Reading mutations in a nanobody against the copper chaperone PCu(A)C

The target is the copper chaperone PCu(A)C from Thalassotalea, possibly a single domain of it: MKKILSLAFALFTFDIAAHHLIIEQPYAKETIPGSKVNSAYMVINNHSDKSLKLLSVTSPISDRIELHEHTFVDQMMKMQQVDAITIEAGDYVALQPHGYHLMIFKPKQALKAGKEIELSLYFDDGSTATIKVPVVGLSKKSNP

The starting binder is a nanobody, numbered sequentially rather than by an antibody scheme: EVQLVESGGGLVQAGGSLRLSCVASGIIIWFRIMAWYRQPPGNERDWVATISGGSTYYADSVKGRFTVSRDNAKNTLYLQMNSLEPEDTATYYCWDLWIDIWGQGTLVTVSS

Here is the predicted structure of the unmutated complex.
Amino acid sequence: MKKILSLAFALFTFDIAAHHLIIEQPYAKETIPGSKVNSAYMVINNHSDKSLKLLSVTSPISDRIELHEHTFVDQMMKMQQVDAITIEAGDYVALQPHGYHLMIFKPKQALKAGKEIELSLYFDDGSTATIKVPVVGLSKKSNP
Amino acid sequence: EVQLVESGGGLVQAGGSLRLSCVASGIIIWFRIMAWYRQPPGNERDWVATISGGSTYYADSVKGRFTVSRDNAKNTLYLQMNSLEPEDTATYYCWDLWIDIWGQGTLVTVSS
Repeated sequence: MKKILSLAFALFTFDIAAHHLIIEQPYAKETIPGSKVNSAYMVINNHSDKSLKLLSVTSPISDRIELHEHTFVDQMMKMQQVDAITIEAGDYVALQPHGYHLMIFKPKQALKAGKEIELSLYFDDGSTATIKVPVVGLSKKSNP
Repeated sequence: EVQLVESGGGLVQAGGSLRLSCVASGIIIWFRIMAWYRQPPGNERDWVATISGGSTYYADSVKGRFTVSRDNAKNTLYLQMNSLEPEDTATYYCWDLWIDIWGQGTLVTVSS
């Protein structure tokens, strides 16, 4: 009897341990006219002792979300789709404009600054993270 | 380092034409989603045109007069502006969706 209760508590504790993956500073950019694609960004922290791979992202606002990265080849930045984003044990990955990012295809309605969208992230260990993602306006920065 | 540099602005009489250039360095612009914006004196930046793959889109105020295009060999985005009106007076900026960085802009002044 007590072994069964301890095992059930351990199973509950294992479910809580799946929250060692922390998503920070999520944002999506507002839709610009004529674009059928939006982008989203975040920092993914893996506080667990196992490497994790982000495999896919879903949202009520789009039927197609892809993982992409920017890489440099001969000092030229190029963009390509990737099958997964690896977050090493005890480490983090930033999804950011010059690196990894999410491409949100054909959102069902325009993303407007000040609103939010929902993203669900699916990892190779079967865990999920569902987050609220604020929509922000375009940058005011210019090149140096 | 990734940079977008606009050029081709100047003073032109109403009814005239100009072609603006946006030269990209450090990034390949092929098939990227890029846009032209403009900032009239004392006003906010307004959307002008978007190029997305092979498709182009225009603000109502410039439709039929302006054409956005891309020369992959020169890694350059263009804005051909015809039948210019004094209301087109602004600093013009090119922009890339994923970099979200603006160039320095190029001033277009249309005299009546």

All structures and binding outcomes here are predictions from modelled interfaces, not measurements.

1. Problem: Binder Ile33 rests on target Val37, and Leu97 makes a backbone hydrogen bond to target Lys29. What does p.Ile33Ser/p.Leu97Glu do? Solution: Computed binding goes down sharply, and the starting design remains the working design. No reliable pose emerges, but losing two hydrophobic side chains at once may be costly.

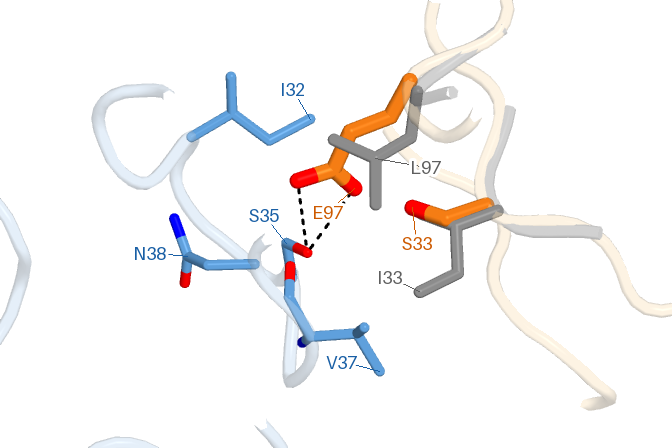
Mutations p.Ile33Ser/p.Leu97Glu near target Ile32, Ser35, Val37 and Asn38, with old side chains gray, new ones orange and target residues blue. Dashes in these pictures mark polar contacts in a single prediction; the text goes by what most predictions agree on, which may be fewer bonds.

2. Problem: With the same contacts to target Val37 and Lys29 at stake, how does p.Ile33Pro/p.Leu97Thr fare? Solution: Computed binding goes down, and the candidate is dropped. Its placement is uncertain. Proline may strain the CDR1 backbone, though threonine could share the blame.

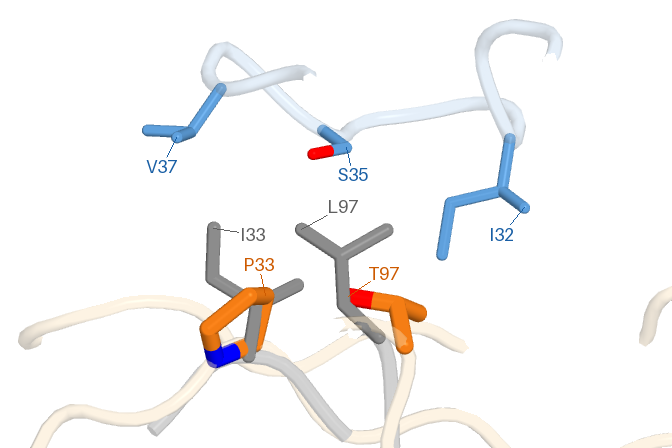
Mutations p.Ile33Pro/p.Leu97Thr near target Ile32, Ser35 and Val37.

3. Problem: Binder Ile27 lies against target Met77, Ile28 against Met76 and Lys78 with a backbone bond to Met77, and Thr50 against Gly34 with a hydrogen bond to Pro33's backbone. What follows from p.Ile27Met/p.Ile28Val/p.Thr50Ile? Solution: Computed binding goes far down, with no dependable pose. Isoleucine lacks threonine's hydrogen-bonding hydroxyl, which is one possible cause.

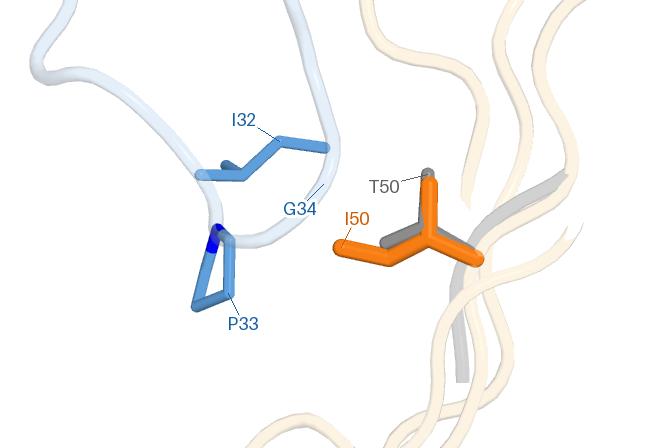
Mutation p.Thr50Ile laid onto the earlier design's pose, near target Ile32, Pro33 and Gly34.

4. Problem: Binder Ser52 grazes target Gly34, Asp100 forms a salt bridge with Lys29 and contacts Leu138 and Ser139, and Ile101 meets Asn143. What about p.Ser52Arg/p.Asp100Gln/p.Ile101Phe? Solution: Down goes computed binding, by a wide margin. The model cannot place this candidate convincingly. Neutral glutamine cannot keep the salt bridge, a plausible cost.

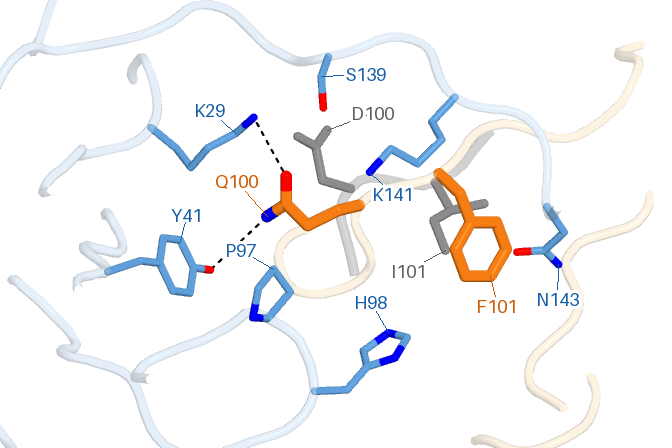
Mutations p.Asp100Gln/p.Ile101Phe with target residues including Lys29, Tyr41, His98 and Asn143.

5. Problem: Binder Arg32 hydrogen-bonds to target His70, while Ile33 sits on Val37. Where does p.Arg32Asp/p.Ile33Thr lead? Solution: Computed binding goes up, and this becomes the working design. Asp32 has no lasting target contact, and Thr33 only brushes target Ile32 and Ser35. These contacts do not explain the gain, and neither mutation can be credited alone.

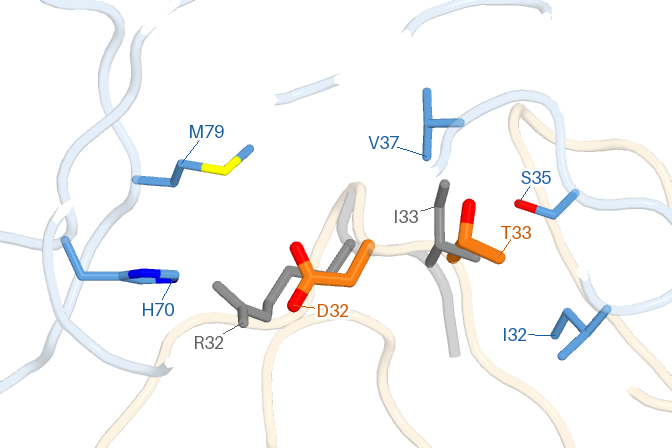
Mutations p.Arg32Asp/p.Ile33Thr near target Ile32, Ser35, Val37, His70 and Met79.

6. Problem: In CDR3, Leu97 contacts target Val37 and Lys29, Ile99 skims His98, and Ile101 meets Asn143. What comes of p.Leu97Val/p.Ile99His/p.Ile101Leu? Solution: Computed binding goes up sharply, and all three mutations are carried forward. Val97 lightly touches target Ile32, Ser35 and Val37, His99 settles on Met77, and Leu101 grazes His98. The binder also shifts: its Val2 reaches target Phe72 and its Glu44 bonds to Ser139, while Ile28 and Trp102 each lose a hydrogen bond. The benefit may come from this reseating as a whole.

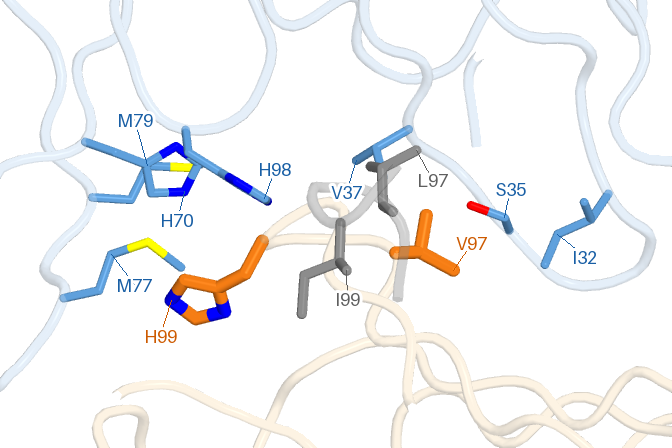
Mutations p.Leu97Val/p.Ile99His with target residues including Ile32, Val37, His70 and Met77.

7. Problem: Binder Ala35 just reaches target Ile32, and Asp100 pairs with Lys29 and hydrogen-bonds to Tyr41 and His98. How does p.Ala35Asp/p.Asp100Arg compare? Solution: Computed binding goes steeply down, and no trustworthy pose remains. Arginine would probably repel target Lys29, while Asp35 may put a charge beside a hydrophobic side chain.

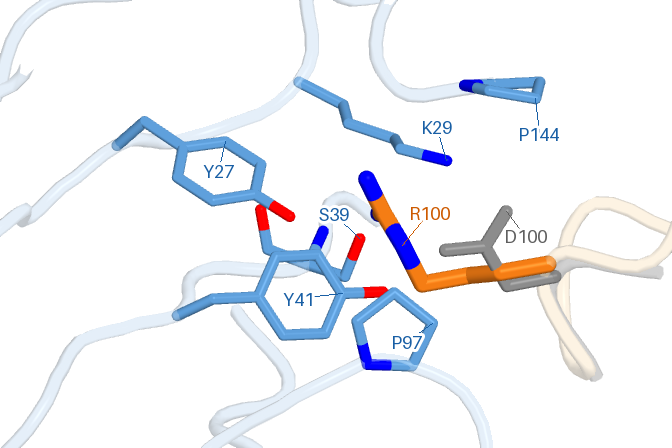
Mutation p.Asp100Arg laid onto the earlier design's pose, with target residues including Lys29, Ser39 and Tyr41.

8. Problem: Binder Ile28 leans on target Met76, and Ser52 now hydrogen-bonds to the Gly34 backbone. What is the effect of p.Ile28Leu/p.Ser52Gly? Solution: The pair sends computed binding far down. Leu28 still meets Met76, but Gly52 loses steady contact, so the missing hydrogen bond is the more evident suspect.

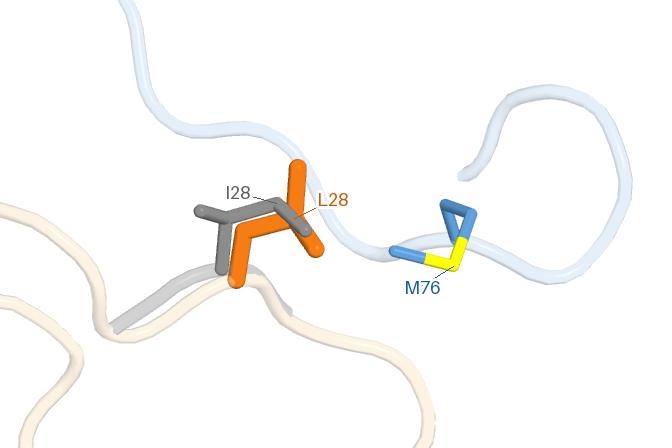
Mutation p.Ile28Leu beside target Met76.

9. Problem: Binder Tyr57 covers target Gly34, and Val97 lightly touches Ile32, Ser35 and Val37. What happens with p.Tyr57Ile/p.Val97Trp? Solution: Computed binding goes down heavily. Trp97 spreads over target Ile32, Val37, Asn38, Ser39 and Met103, yet Ile57 only skims Pro33 and Gly34. Binder Thr33, Glu44 and Arg45 all lose contacts, so the large ring may disturb the fit elsewhere.

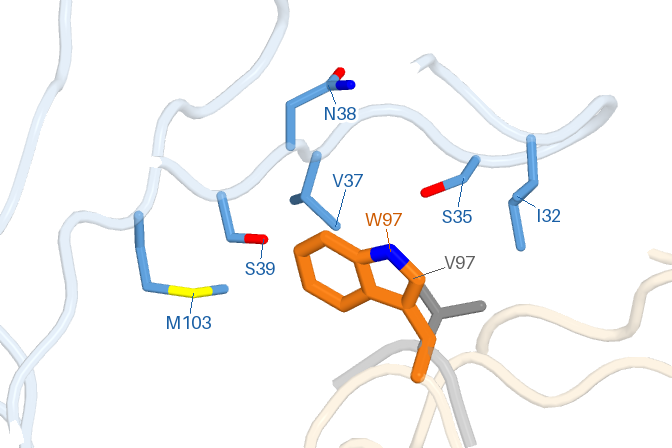
Mutation p.Val97Trp with target residues including Ile32, Val37, Asn38 and Met103.

10. Problem: Binder Gly26 bonds backbone to backbone with target Met77, and Thr33 now rests on Ser35. How does p.Gly26Arg/p.Thr33Tyr turn out? Solution: Computed binding goes far down, without a credible pose. Both replacements are much larger, and either could crowd the interface.

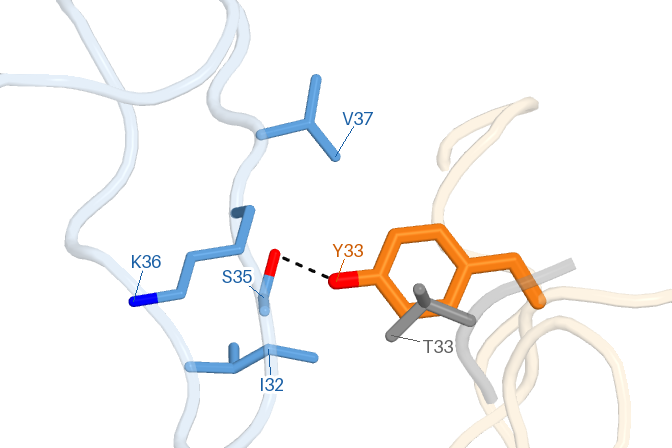
Mutation p.Thr33Tyr near target Ile32, Ser35, Lys36 and Val37.

11. Problem: Again Ile28 contacts target Met76 and Ser52 bonds to Gly34. What does p.Ile28Val/p.Ser52Arg bring? Solution: Computed binding stays about level, so the working design stands. Val28 loosens its contact with Met76. Arg52 keeps the Gly34 bond and lies against target Lys36, where like charges may offset the extra packing. This suggests that these mutations were not the main trouble in candidates 3 and 4.

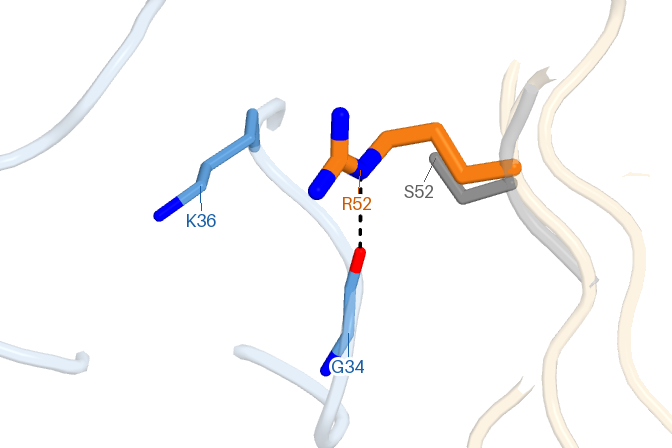
Mutation p.Ser52Arg beside target Gly34 and Lys36.

12. Problem: Gly26 holds the backbone of target Met77, and Thr50 bonds to Pro33 while lying on Gly34. What results from p.Gly26Asn/p.Thr50Gly? Solution: Computed binding goes down sharply. Asn26 keeps the backbone bond and adds target Gln75 and Met76, but Gly50 loses hold of the target, and binder Tyr93 loses its bond to Lys141. As in candidate 3, removing the Thr50 hydroxyl may matter.

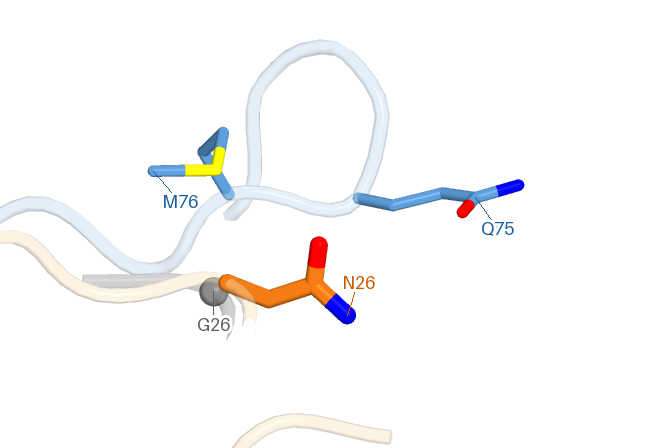
Mutation p.Gly26Asn beside target Gln75 and Met76.

13. Problem: Binder Ile27 presses on target Met77, and Trp95 on Ile32 and Leu138. What should we expect of p.Ile27Leu/p.Trp95Leu? Solution: Computed binding goes up, and both mutations join the working design. Leu27 only grazes target Met76 and Met77, and Leu95 only Ile32. However, binder Val97 now nestles against Ile32 and His99 against His70. Removing the bulky ring may let CDR3 settle, although neither mutation is tested alone.

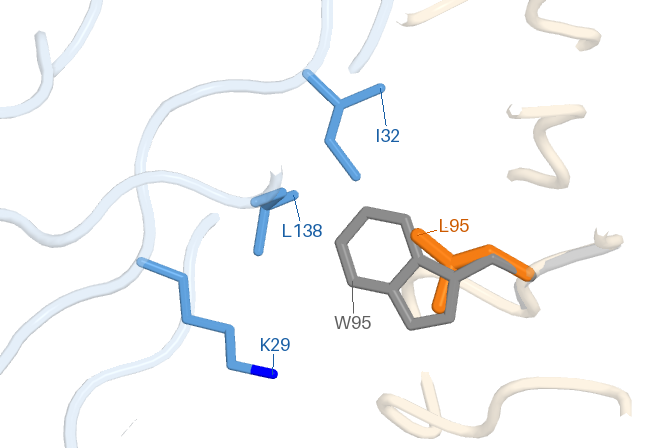
Mutation p.Trp95Leu near target Lys29, Ile32 and Leu138.

14. Problem: Leu27 skims target Met76 and Met77, Thr33 sits on Ser35, and His99 lies against His70 and Met77. How does p.Leu27Ile/p.Thr33Ser/p.His99Tyr do? Solution: Here computed binding goes down. Ile27 regains its packing on Met77 and Tyr99 extends to target Lys78 and Met79, while Ser33 scarcely reaches Ser35. Threonine's methyl may be missed, but the contacts leave the cause open.

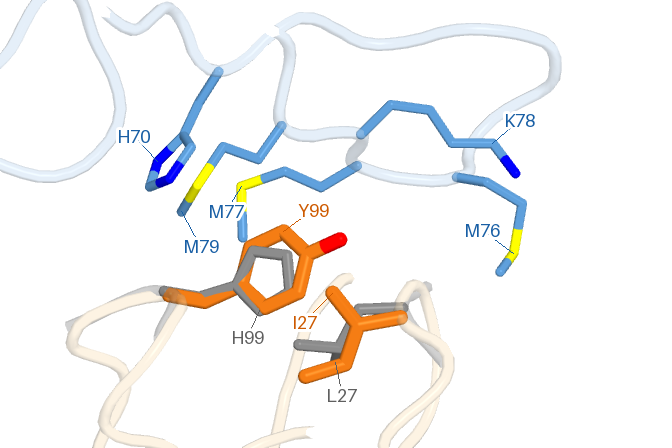
Mutations p.Leu27Ile/p.His99Tyr near target His70, Met76, Met77, Lys78 and Met79.

15. Problem: Thr33 meets target Ser35, Tyr57 covers Gly34, and Leu101 brushes Met77 and His98. What about p.Thr33Leu/p.Tyr57Val/p.Leu101His? Solution: Computed binding goes a long way down. Leu33 makes only glancing contact with target Ser35 and Val37, Val57 keeps Gly34, and His101 grazes only His98. Binder Arg45 also slips off Lys141. Several looser fits may add up.

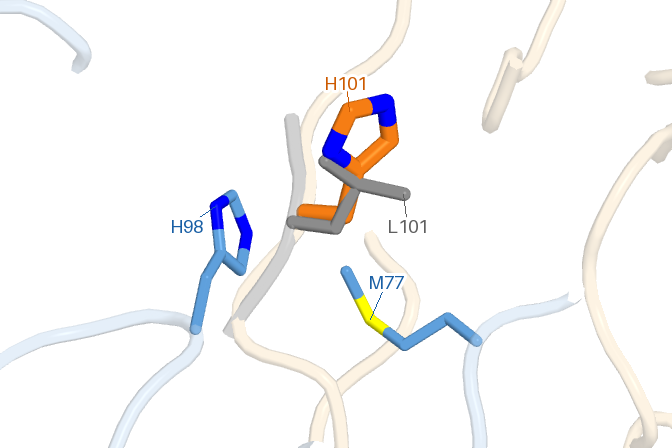
Mutation p.Leu101His near target Met77 and His98.

16. Problem: Binder Phe31 has no lasting target contact, and Tyr57 lies on target Gly34. What does p.Phe31Gly/p.Tyr57Lys change? Solution: Computed binding holds roughly steady, and the working design is kept. Gly31 also stays clear, Lys57 lies along target Pro33 and Gly34, and Arg45 loses Lys141. Lysine's long chain may stand in for the ring.

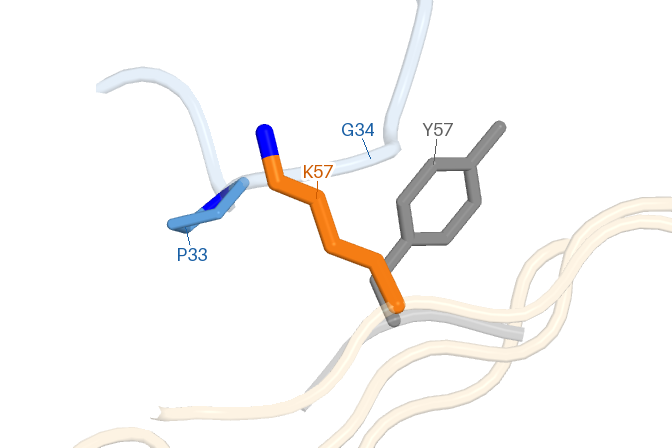
Mutation p.Tyr57Lys beside target Pro33 and Gly34.

17. Problem: Leu27 grazes target Met76 and Met77, His99 contacts His70 and Met77, and Leu101 skims Met77 and His98. Where does p.Leu27Ile/p.His99Ile/p.Leu101Ile land? Solution: Computed binding goes down markedly. Ile27 and Ile99 keep their partners and Ile101 rests on His98, but binder Trp98 loses target Val37 and Met79, and Arg45 loses Lys141. The isoleucines in CDR3 may unseat the neighbouring tryptophan.

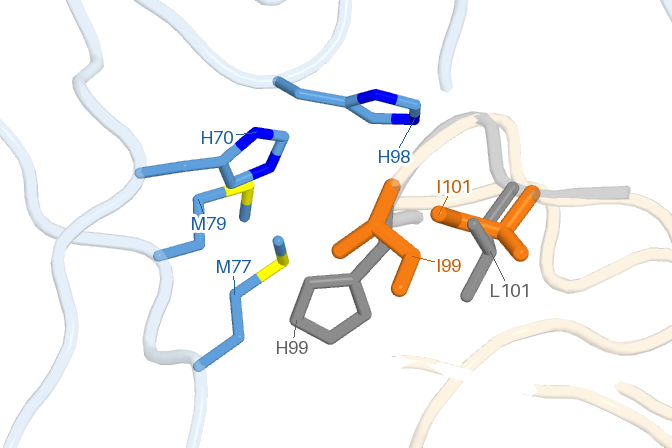
Mutations p.His99Ile/p.Leu101Ile near target His70, Met77, Met79 and His98.

18. Problem: Gly26 bonds to target Met77, Val97 sits on Ile32, and Trp98 lies among Val37, Met79, Met103 and Phe105. What follows from p.Gly26Trp/p.Val97Leu/p.Trp98Met? Solution: Computed binding goes far down. Trp26 contacts target Phe72, Gln75 and Met76 but forfeits the backbone bond. Leu97 adds Val37, Met98 no longer reaches Phe105, and binder Ile28 and Asp100 lose packing. Methionine may fill this hydrophobic patch less well, though all three mutations could contribute.

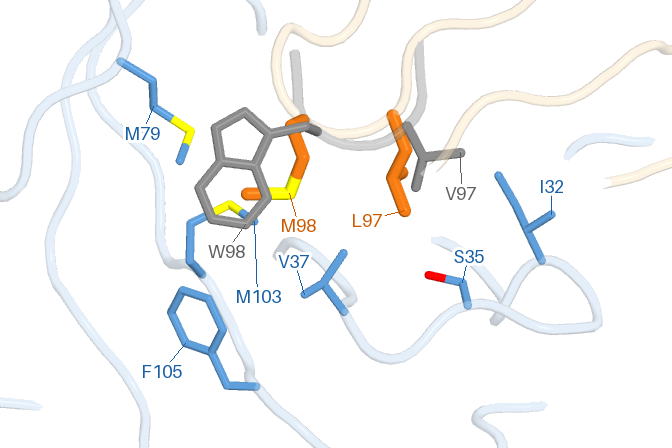
Mutations p.Val97Leu/p.Trp98Met with target residues including Ile32, Val37, Met79, Met103 and Phe105.

The best design overall is candidate 13, whose computed binding is far above the start's and whose interface is confidently modelled. It carries p.Ile27Leu/p.Arg32Asp/p.Ile33Thr/p.Trp95Leu/p.Leu97Val/p.Ile99His/p.Ile101Leu: EVQLVESGGGLVQAGGSLRLSCVASGLIIWFDTMAWYRQPPGNERDWVATISGGSTYYADSVKGRFTVSRDNAKNTLYLQMNSLEPEDTATYYCLDVWHDLWGQGTLVTVSS

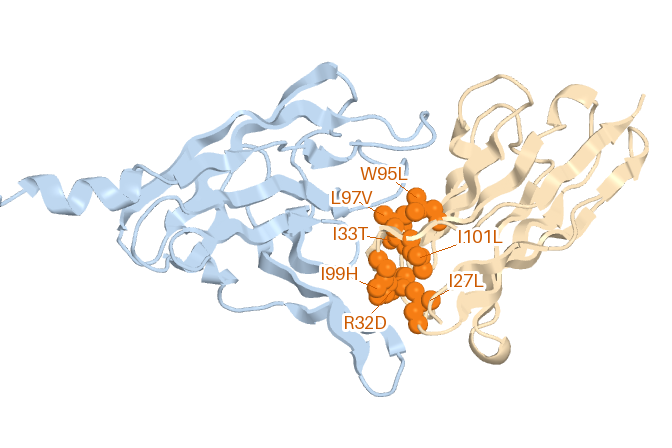
The final complex, target pale blue and binder pale orange, with side chains that differ from the start as orange spheres.

What does this target want from a binder? Since mutations always came in groups, each preference is an inference. In CDR3, the predictions favor a large aromatic, Trp98, on target Val37, Met79, Met103 and Phe105, and an acid, Asp100, facing Lys29 and Tyr41. Around them they favor compact Val97 on target Ile32, His99 against His70 and Met77, and leucines at 95 and 101.

Along target Pro33, Gly34 and Ser35, they favor threonines at binder positions 33 and 50, a hydrogen-bonding side chain at 52, and tyrosine or lysine at 57. Binder Gly26 holds the backbone of target Met77, with Ile28 on Met76. The framework contributes too: Val2 meets target Phe72, Trp47 meets Pro33, and Tyr37, Glu44 and Arg45 engage the loop from Leu138 to Lys141.

The predictions disfavor candidates that remove the negative charge at binder position 100, put glycine at 50 or 52, or add bulk at 26, 33 or 97. Extra contacts at a mutated position do not ensure better predicted binding, especially when they come with losses elsewhere.